Designing a minibinder against an (S)-ureidoglycine aminohydrolase cupin domain

The target is an (S)-ureidoglycine aminohydrolase cupin domain-containing protein from Pseudomonadota, or possibly one domain of it.

Target sequence: MPALHLLADRCQPTDQYRLPAEKRLEGDPLQSLWLDYEDGSGVFAVGHWHSEVGKWRVNYTEEEYCQILEGVSLVTDDQGHATRLGPGSSFVVPRGFQGTWEVLEPTLKRFVVYEAKGG

Starting binder sequence: SEYYRRLLERYRANIRRLERFRRKLVREGGDPSLLSGMIREARELYRRIREYLREHGPRPSPPLEELIREFERARRRGKVLAQYIIGR

Predicted complex (target, then binder):
């Protein structure tokens, strides 16, 4: 019988990493990932993510719900439309999104990813 | 039996996928150290599961279930990490 899974405080990140040079546009931000929950099938995951100041190219291949908890980011699509995101912003990055993510102030987000079929 | 054989096939495929991601990361000028460590861990867990099944047969048991849980944790971590670091 499944029970509620409460998301824990973020003590130690699951992973920390830096992006490859070809993906980076500005800076060399240290990024942190907390993987808090994944369903039995592996197509649904919930976690937290943090990045230092920087800018990089993104190309999303899955649906991702995001909520910004701390910091300021600017996400720009491939048409040049920029969206400023701060604490309390809630949005979806849809599959197929291409553009850039710029962190103006170190950003913490909560995410939910869904990758249907063939992940 | 059939369940564990299919499980091992999926696990080997996951390791090959991580190896491909590592090669892509290197081509793009990234630091492969994290992926290399993950691949080594996955290969060792795969080997231990294979050897356990060979020695003790294809039956559920606490030691085998712990090895499988360790591999699944590594697999999930690798999948999410690839989504963020290697490019989607």
């Amino acid at each position: 019988m499944p029970a509620l899974h409460l998301l824990a405080d973020r003590c130690q990140p699951t992973d920390q990493y830096r992006l490859p040079a070809e993906k980076r546009l500005e800076g060399d931000p240290l990024q942190s990932l907390w993987l808090d929950y994944e369903d039995g099938s592996g197509v649904f995951a919930v976690g937290h993510w943090h990045s230092e100041v920087g800018k990089w190219r993104v190309n999303y291949t899955e649906e991702e719900y995001c909520q910004i908890l701390e910091g300021v980011s600017l996400v720009t699509d491939d048409q040049g439309h920029a969206t400023r995101l701060g604490p309390g912003s809630s949005f979806v990055v849809p599959r197929g999104f291409q553009g850039t993510w710029e962190v103006l102030e170190p950003t913490l987000k909560r995410f939910v990813v869904y990758e249907a079929k063939g992940g | 039996s059939e369940y564990y054989r299919r499980l091992l096939e999926r696990y080997r495929a996951n390791i090959r996928r991580l190896e491909r991601f590592r090669r892509k990361l290197v081509r793009e000028g990234g630091d492969p150290s994290l992926l290399s460590g993950m691949i080594r861990e996955a290969r060792e867990l795969y080997r231990r599961i294979r050897e356990y099944l060979r020695e003790h047969g294809p039956r559920p048991s606490p030691p085998l279930e712990e090895l499988i849980r360790e591999f699944e944790r590594a697999r999930r971590r690798g999948k999410v990490l690839a989504q963020y670091i290697i490019g989607r």

All structures and binding effects described here are predicted by computation, not measured in a laboratory.

Problem: Each mutant is compared with the reference, the best design so far, which at first is the starting binder. In binder helix 1, L25 rests against target P20. Is L25→I predicted to compromise recognition of the target?

Solution: Yes, predicted recognition is compromised, and the reference stays. The mutant has no reliable modelled placement, so its contacts are unknown. Isoleucine branches closer to the backbone than leucine, which may suit the helix or the fit against the proline less well.

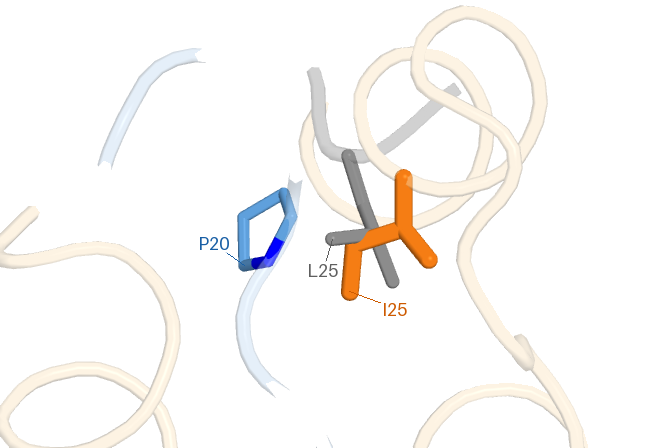
L25→I is shown beside target P20, with the old side chain in gray, the new one in orange and the target residue in blue. Only one of the repeated predictions is pictured each time, with dashes for its possible hydrogen bonds; the text counts only contacts that most of the models share.

Problem: In binder helix 3, R76 lies against target E38 and forms a salt bridge with it. Is the R76→T mutant expected to bind the target worse?

Solution: No, better, and it becomes the reference. T76 touches target L35 and E38, and binder L81 gains contact with target L33, although binder R88 loses its salt bridge to target E64. A compact side chain may fit this partly nonpolar spot well enough to outweigh the lost charge pairs.

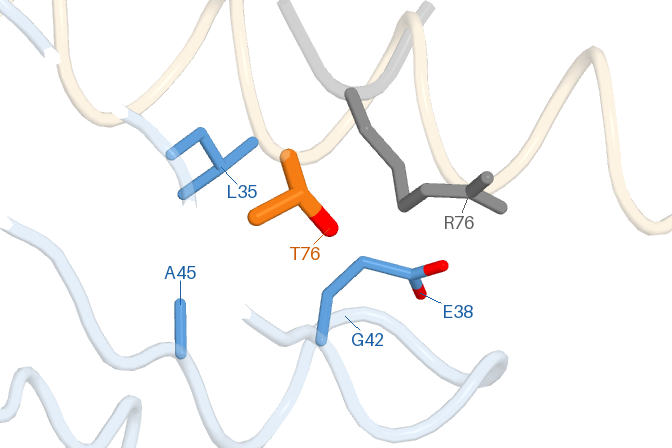
R76→T is shown with target L35, E38, G42 and A45.

Problem: Binder E28, in helix 1, shares a backbone hydrogen bond with target E22 despite their like charges. Binder I85, in helix 3, contacts target Y17 and makes a backbone hydrogen bond to target K23. What is the predicted binding consequence of E28→N + I85→D?

Solution: Decline. It is a large one, and both changes are dropped. No dependable complex emerges. Placing a charged aspartate against an aromatic ring is a plausible cost, but the two effects cannot be separated.

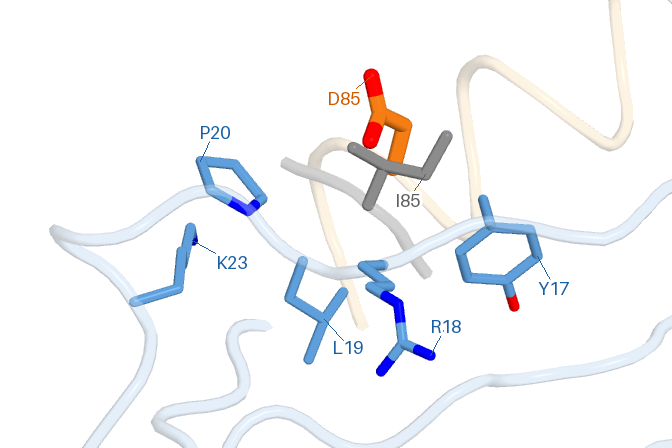
I85→D is shown with target Y17, P20 and K23.

Problem: Binder L81, in helix 3, nestles against target D15, Y17 and L33. Does L81→N leave predicted binding intact?

Solution: No, it severely impairs predicted binding, so leucine stays. The mutant cannot be positioned with confidence. The polar amide of asparagine probably makes a poor substitute for a hydrocarbon next to the target's tyrosine and leucine.

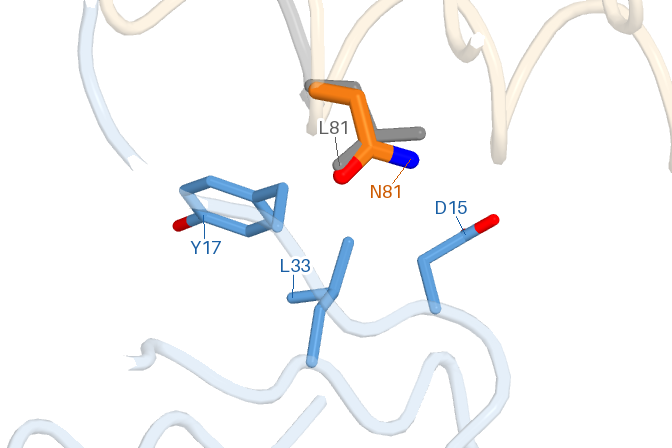
L81→N is overlaid on the reference's pose, with target D15, Y17 and L33.

Problem: Binder R27, in helix 1, has no consistent target contact. Binder Y84, in helix 3, touches target W49, E64 and K109, hydrogen-bonds to the last two, and makes a backbone hydrogen bond to target K23. Is the predicted effect of R27→L + Y84→A on affinity positive, negative, or null?

Solution: Negative, and the reference is unchanged. The modelled arrangement is too uncertain to supply new contacts. Removing the tyrosine's ring and hydroxyl is the likelier cause, although R27→L may contribute.

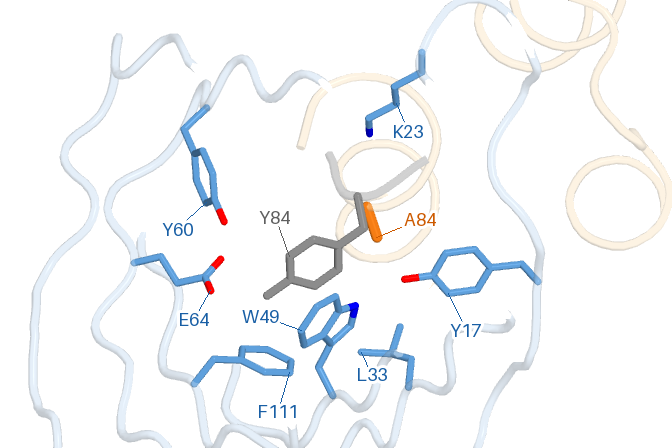
Y84→A is shown with target Y17, L33, W49, E64 and F111.

Problem: Binder G87, at the end of helix 3, only grazes target K23 and N59. Is predicted binding lower or higher after G87→N?

Solution: Much higher, and this mutant becomes the reference. The backbone of N87 hydrogen-bonds to that of target N59. Elsewhere, binder R17 gains a salt bridge to target E115, and binder R75 and R77 bond to the backbones of target G40 and T14, respectively. Replacing flexible glycine may steady the helix end in a shape that allows backbone pairing.

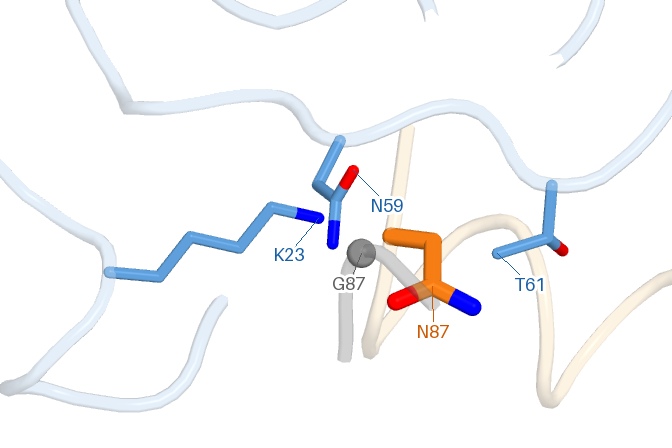
G87→N is shown with target K23, N59 and T61.

Problem: Binder K79, in helix 3, forms salt bridges with target E62 and E115 and hydrogen-bonds to the backbone of target G42. Does K79→D compromise modelled recognition?

Solution: Yes, modelled recognition is badly compromised, and lysine is retained. D79 makes no lasting contact with the target. Aspartate is short and cannot donate the hydrogen bond, and its negative charge is probably repelled by the glutamates that attract lysine.

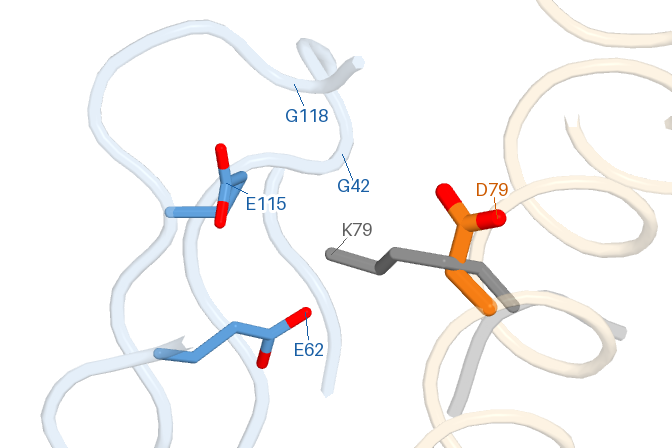
K79→D is shown with target G42, E62, E115 and G118.

Problem: In binder helix 3, E72 touches target G40, while V80 sits against target L33 and F111. Is the E72→K + V80→I mutant expected to bind worse?

Solution: No, about equally, and the reference stands. K72 still touches target G40, and I80 keeps target L33 while trading F111 for A45. The nonpolar patch seems to accommodate an extra carbon, and the glycine contact seems indifferent to charge, though opposing effects could cancel.

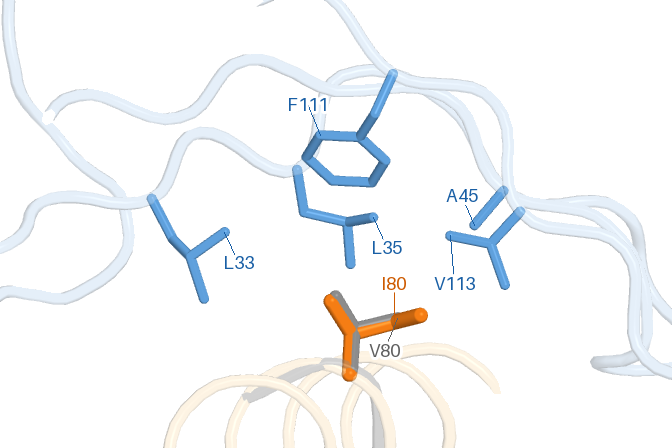
V80→I is shown with target L33, L35, A45, F111 and V113.

Problem: Binder N87 pairs its backbone with that of target N59. What verdict describes the predicted binding consequence of N87→Q?

Solution: Decline. The drop is steep, so asparagine remains. Q87 touches target N59 without the backbone hydrogen bond, and the bonds that binder R17, R75 and R77 gain with asparagine disappear. Since both side chains are amides, the difference probably lies in how the helix end is seated.

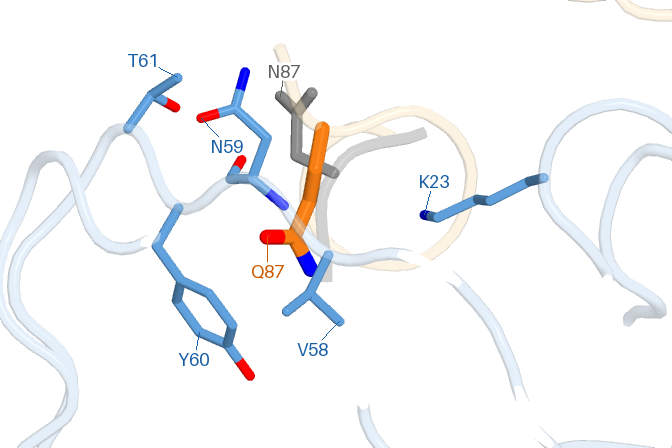
N87→Q is shown with target K23, N59, Y60 and T61.

Problem: Binder Y84 lies among target L33, W49, K109 and F111 and hydrogen-bonds to target K23, E64 and K109. Binder R88, just past helix 3, contacts target Y60, forms salt bridges with target E62 and E64, and makes backbone hydrogen bonds to target K23 and W56. Does Y84→M + R88→M leave computed binding intact?

Solution: No, it greatly impairs computed binding, and neither change is kept. M84 contacts target Y17 and F111, while M88 merely brushes target N59 and Y60. Methionine offers neither a hydroxyl nor a charge, so the lost polar network is the likely cause, though each position's share is unknown.

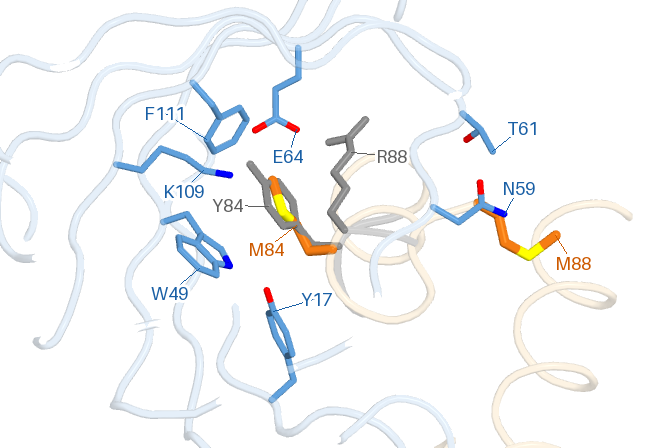
Y84→M + R88→M is shown with target Y17, W49, N59, E64, K109 and F111.

Problem: Binder T76 now rests on target E38. Is the expected effect of T76→Y on affinity positive, negative, or null?

Solution: Negative, so threonine stays. Y76 reaches target E38 and G42, but binder E72 and R75 lose their contacts with target G40, and binder V80 loses target L33. The bulky ring may nudge this stretch of helix out of place, consistent with threonine also outperforming the long arginine.

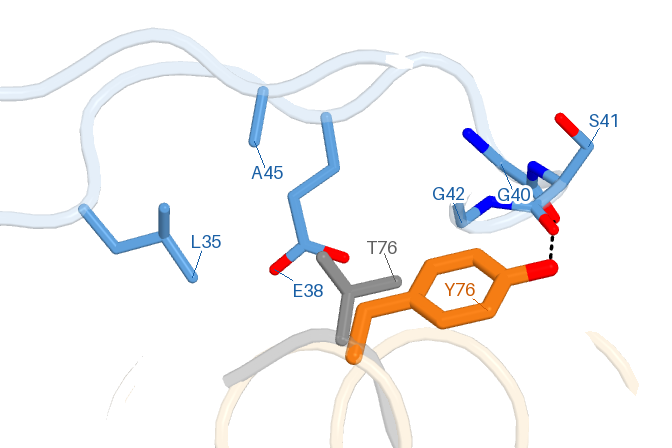
T76→Y is shown with target L35, E38, G40 and G42.

Problem: Binder M38, in helix 2, scarcely reaches target D15. Binder I85 leans on target Y17 and makes a backbone hydrogen bond to target K23. Is predicted binding lower or higher after M38→Y + I85→M?

Solution: Higher, and both changes enter the reference. Y38 presses against target D15 and hydrogen-bonds to it, while M85 preserves the contacts of isoleucine. Binder L34 also gains contact with target D15, whereas binder R77 loses its salt bridge there. The tyrosine hydroxyl is a natural partner for aspartate and may explain the gain, but neither change is tested alone.

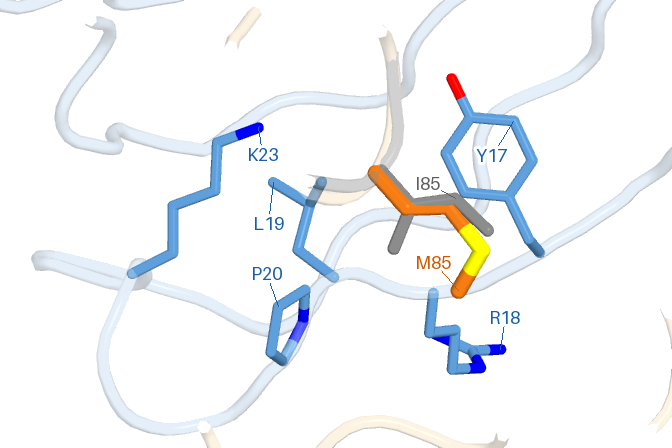
I85→M is shown with target Y17, P20 and K23.

Problem: Binder E28 and N87 pair their backbones with target E22 and N59, respectively, and N87 also hydrogen-bonds to target T61. Is E28→Y + N87→F predicted to compromise recognition?

Solution: No, predicted recognition is essentially unaffected, and the reference holds. Both backbone bonds survive, with Y28 lying against target P20 and E22, and F87 against target T61. Size alone therefore seems not to explain the glutamine result at binder position 87. The backbone bond, present with asparagine and phenylalanine but absent with glycine and glutamine, tracks the outcomes better.

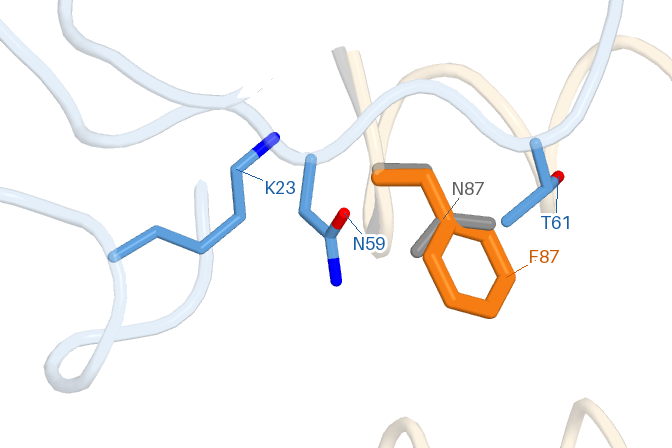
N87→F is shown with target K23, N59 and T61.

Problem: Binder L81 still contacts target D15, Y17 and L33. Is the L81→R mutant expected to bind worse?

Solution: Yes, far worse, and it is set aside. R81 forms a salt bridge with target D15 but gives up target Y17 and L33, while binder L34 and Y38 no longer pack against that aspartate. Together with the asparagine mutant, this suggests that nonpolar packing matters more here than a new charge pair.

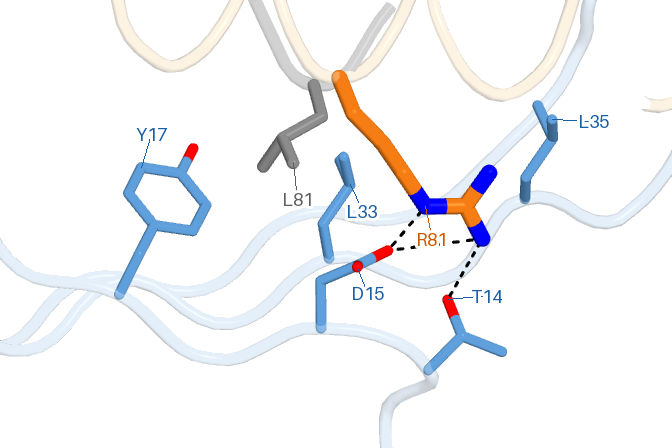
L81→R is shown with target D15, Y17, L33 and L35.

Problem: Binder E72 sits against G40 in a target loop. What is the predicted binding consequence of E72→Q?

Solution: None. The two designs fare about the same, so glutamate stays. Q72 keeps the contact and adds a hydrogen bond to the backbone of target G40. That bond may do little more than replace one with water, and the earlier lysine mutant also suggests a tolerant position.

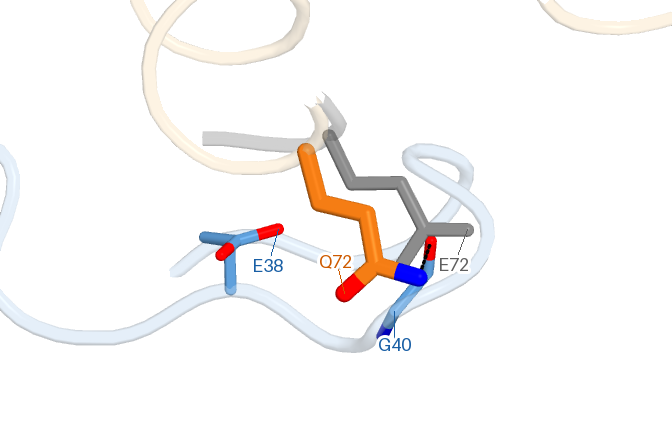
E72→Q is shown with target E38 and G40.

Problem: Binder Y84 is surrounded by target L33, W49, K109 and F111, with hydrogen bonds to target E64 and K109 and a backbone bond to target K23. Does Y84→I leave modelled binding intact?

Solution: No, it sharply impairs modelled binding, and tyrosine is kept. I84 touches target L33, F111 and V113, but the hydrogen bonds vanish and the binder shifts on the target. As the alanine and methionine mutants also suggest, a nonpolar side chain alone seems insufficient. The site probably needs a ring that carries a hydroxyl to its charged residues.

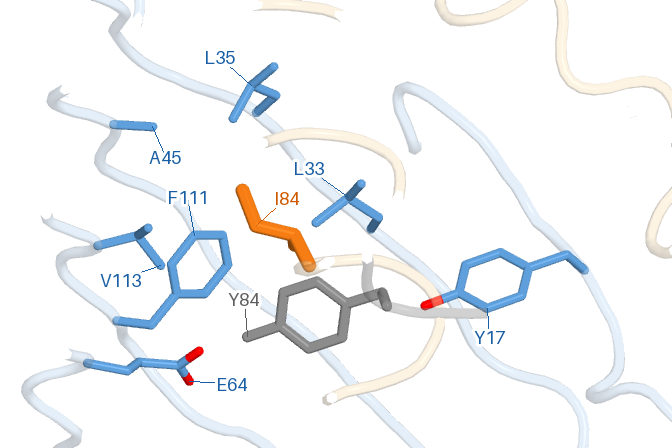
Y84→I is shown with target L33, E64, F111 and V113.

Problem: Binder E28 holds target E22 through a hydrogen bond between their backbones. Is the predicted effect of E28→M on affinity positive, negative, or null?

Solution: Essentially null, and the reference remains. M28 keeps that bond and adds contact with target P20 and E22. An interaction made through the backbone may explain why glutamate, tyrosine and methionine serve similarly, while the effect of asparagine remains entangled with I85→D.

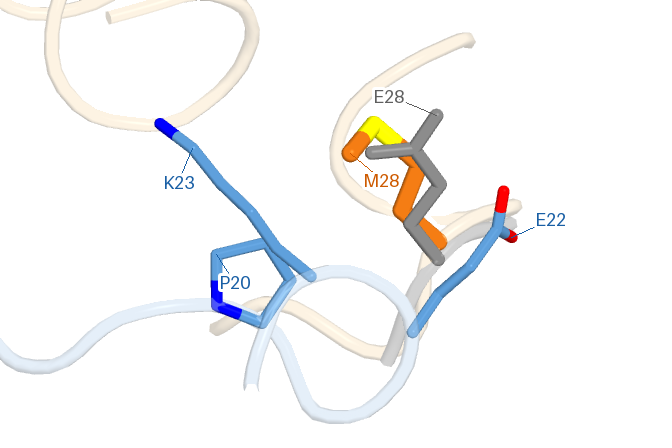
E28→M is shown with target P20, E22 and K23.

The best design overall carries M38→Y + R76→T + I85→M + G87→N. It is predicted to bind far better than the starting binder, and its interface is modelled with confidence.

Final binder sequence: SEYYRRLLERYRANIRRLERFRRKLVREGGDPSLLSGYIREARELYRRIREYLREHGPRPSPPLEELIREFERARTRGKVLAQYMINR

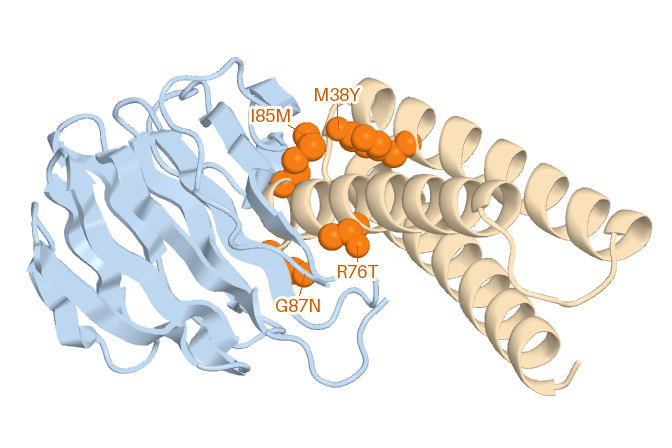
The whole final complex is shown with the target in pale blue, the binder in pale orange and the side chains that differ from the start as orange spheres.

The predictions favor an interface carried mainly by binder helix 3. At its center, binder Y84 combines aromatic packing with hydrogen bonds to target E64 and K109. Nonpolar side chains at binder positions 80, 81 and 85 cover target Y17, L33, L35 and F111, while the positive charges of binder K79 and R88 meet the acidic cluster of target E62, E64 and E115.

Around this core, they favor a compact threonine at binder position 76 and a residue at 87, such as asparagine, that preserves backbone pairing with target N59. Binder Y38 and M85 are favored as a pair, and leucine is preferred to isoleucine at 25. Binder positions 28 and 72 appear more forgiving.

The predictions argue against polar or charged replacements for binder L81, an acid at 79 and probably at 85, bulk at 76, glycine or glutamine at 87, and giving up the tyrosine at 84.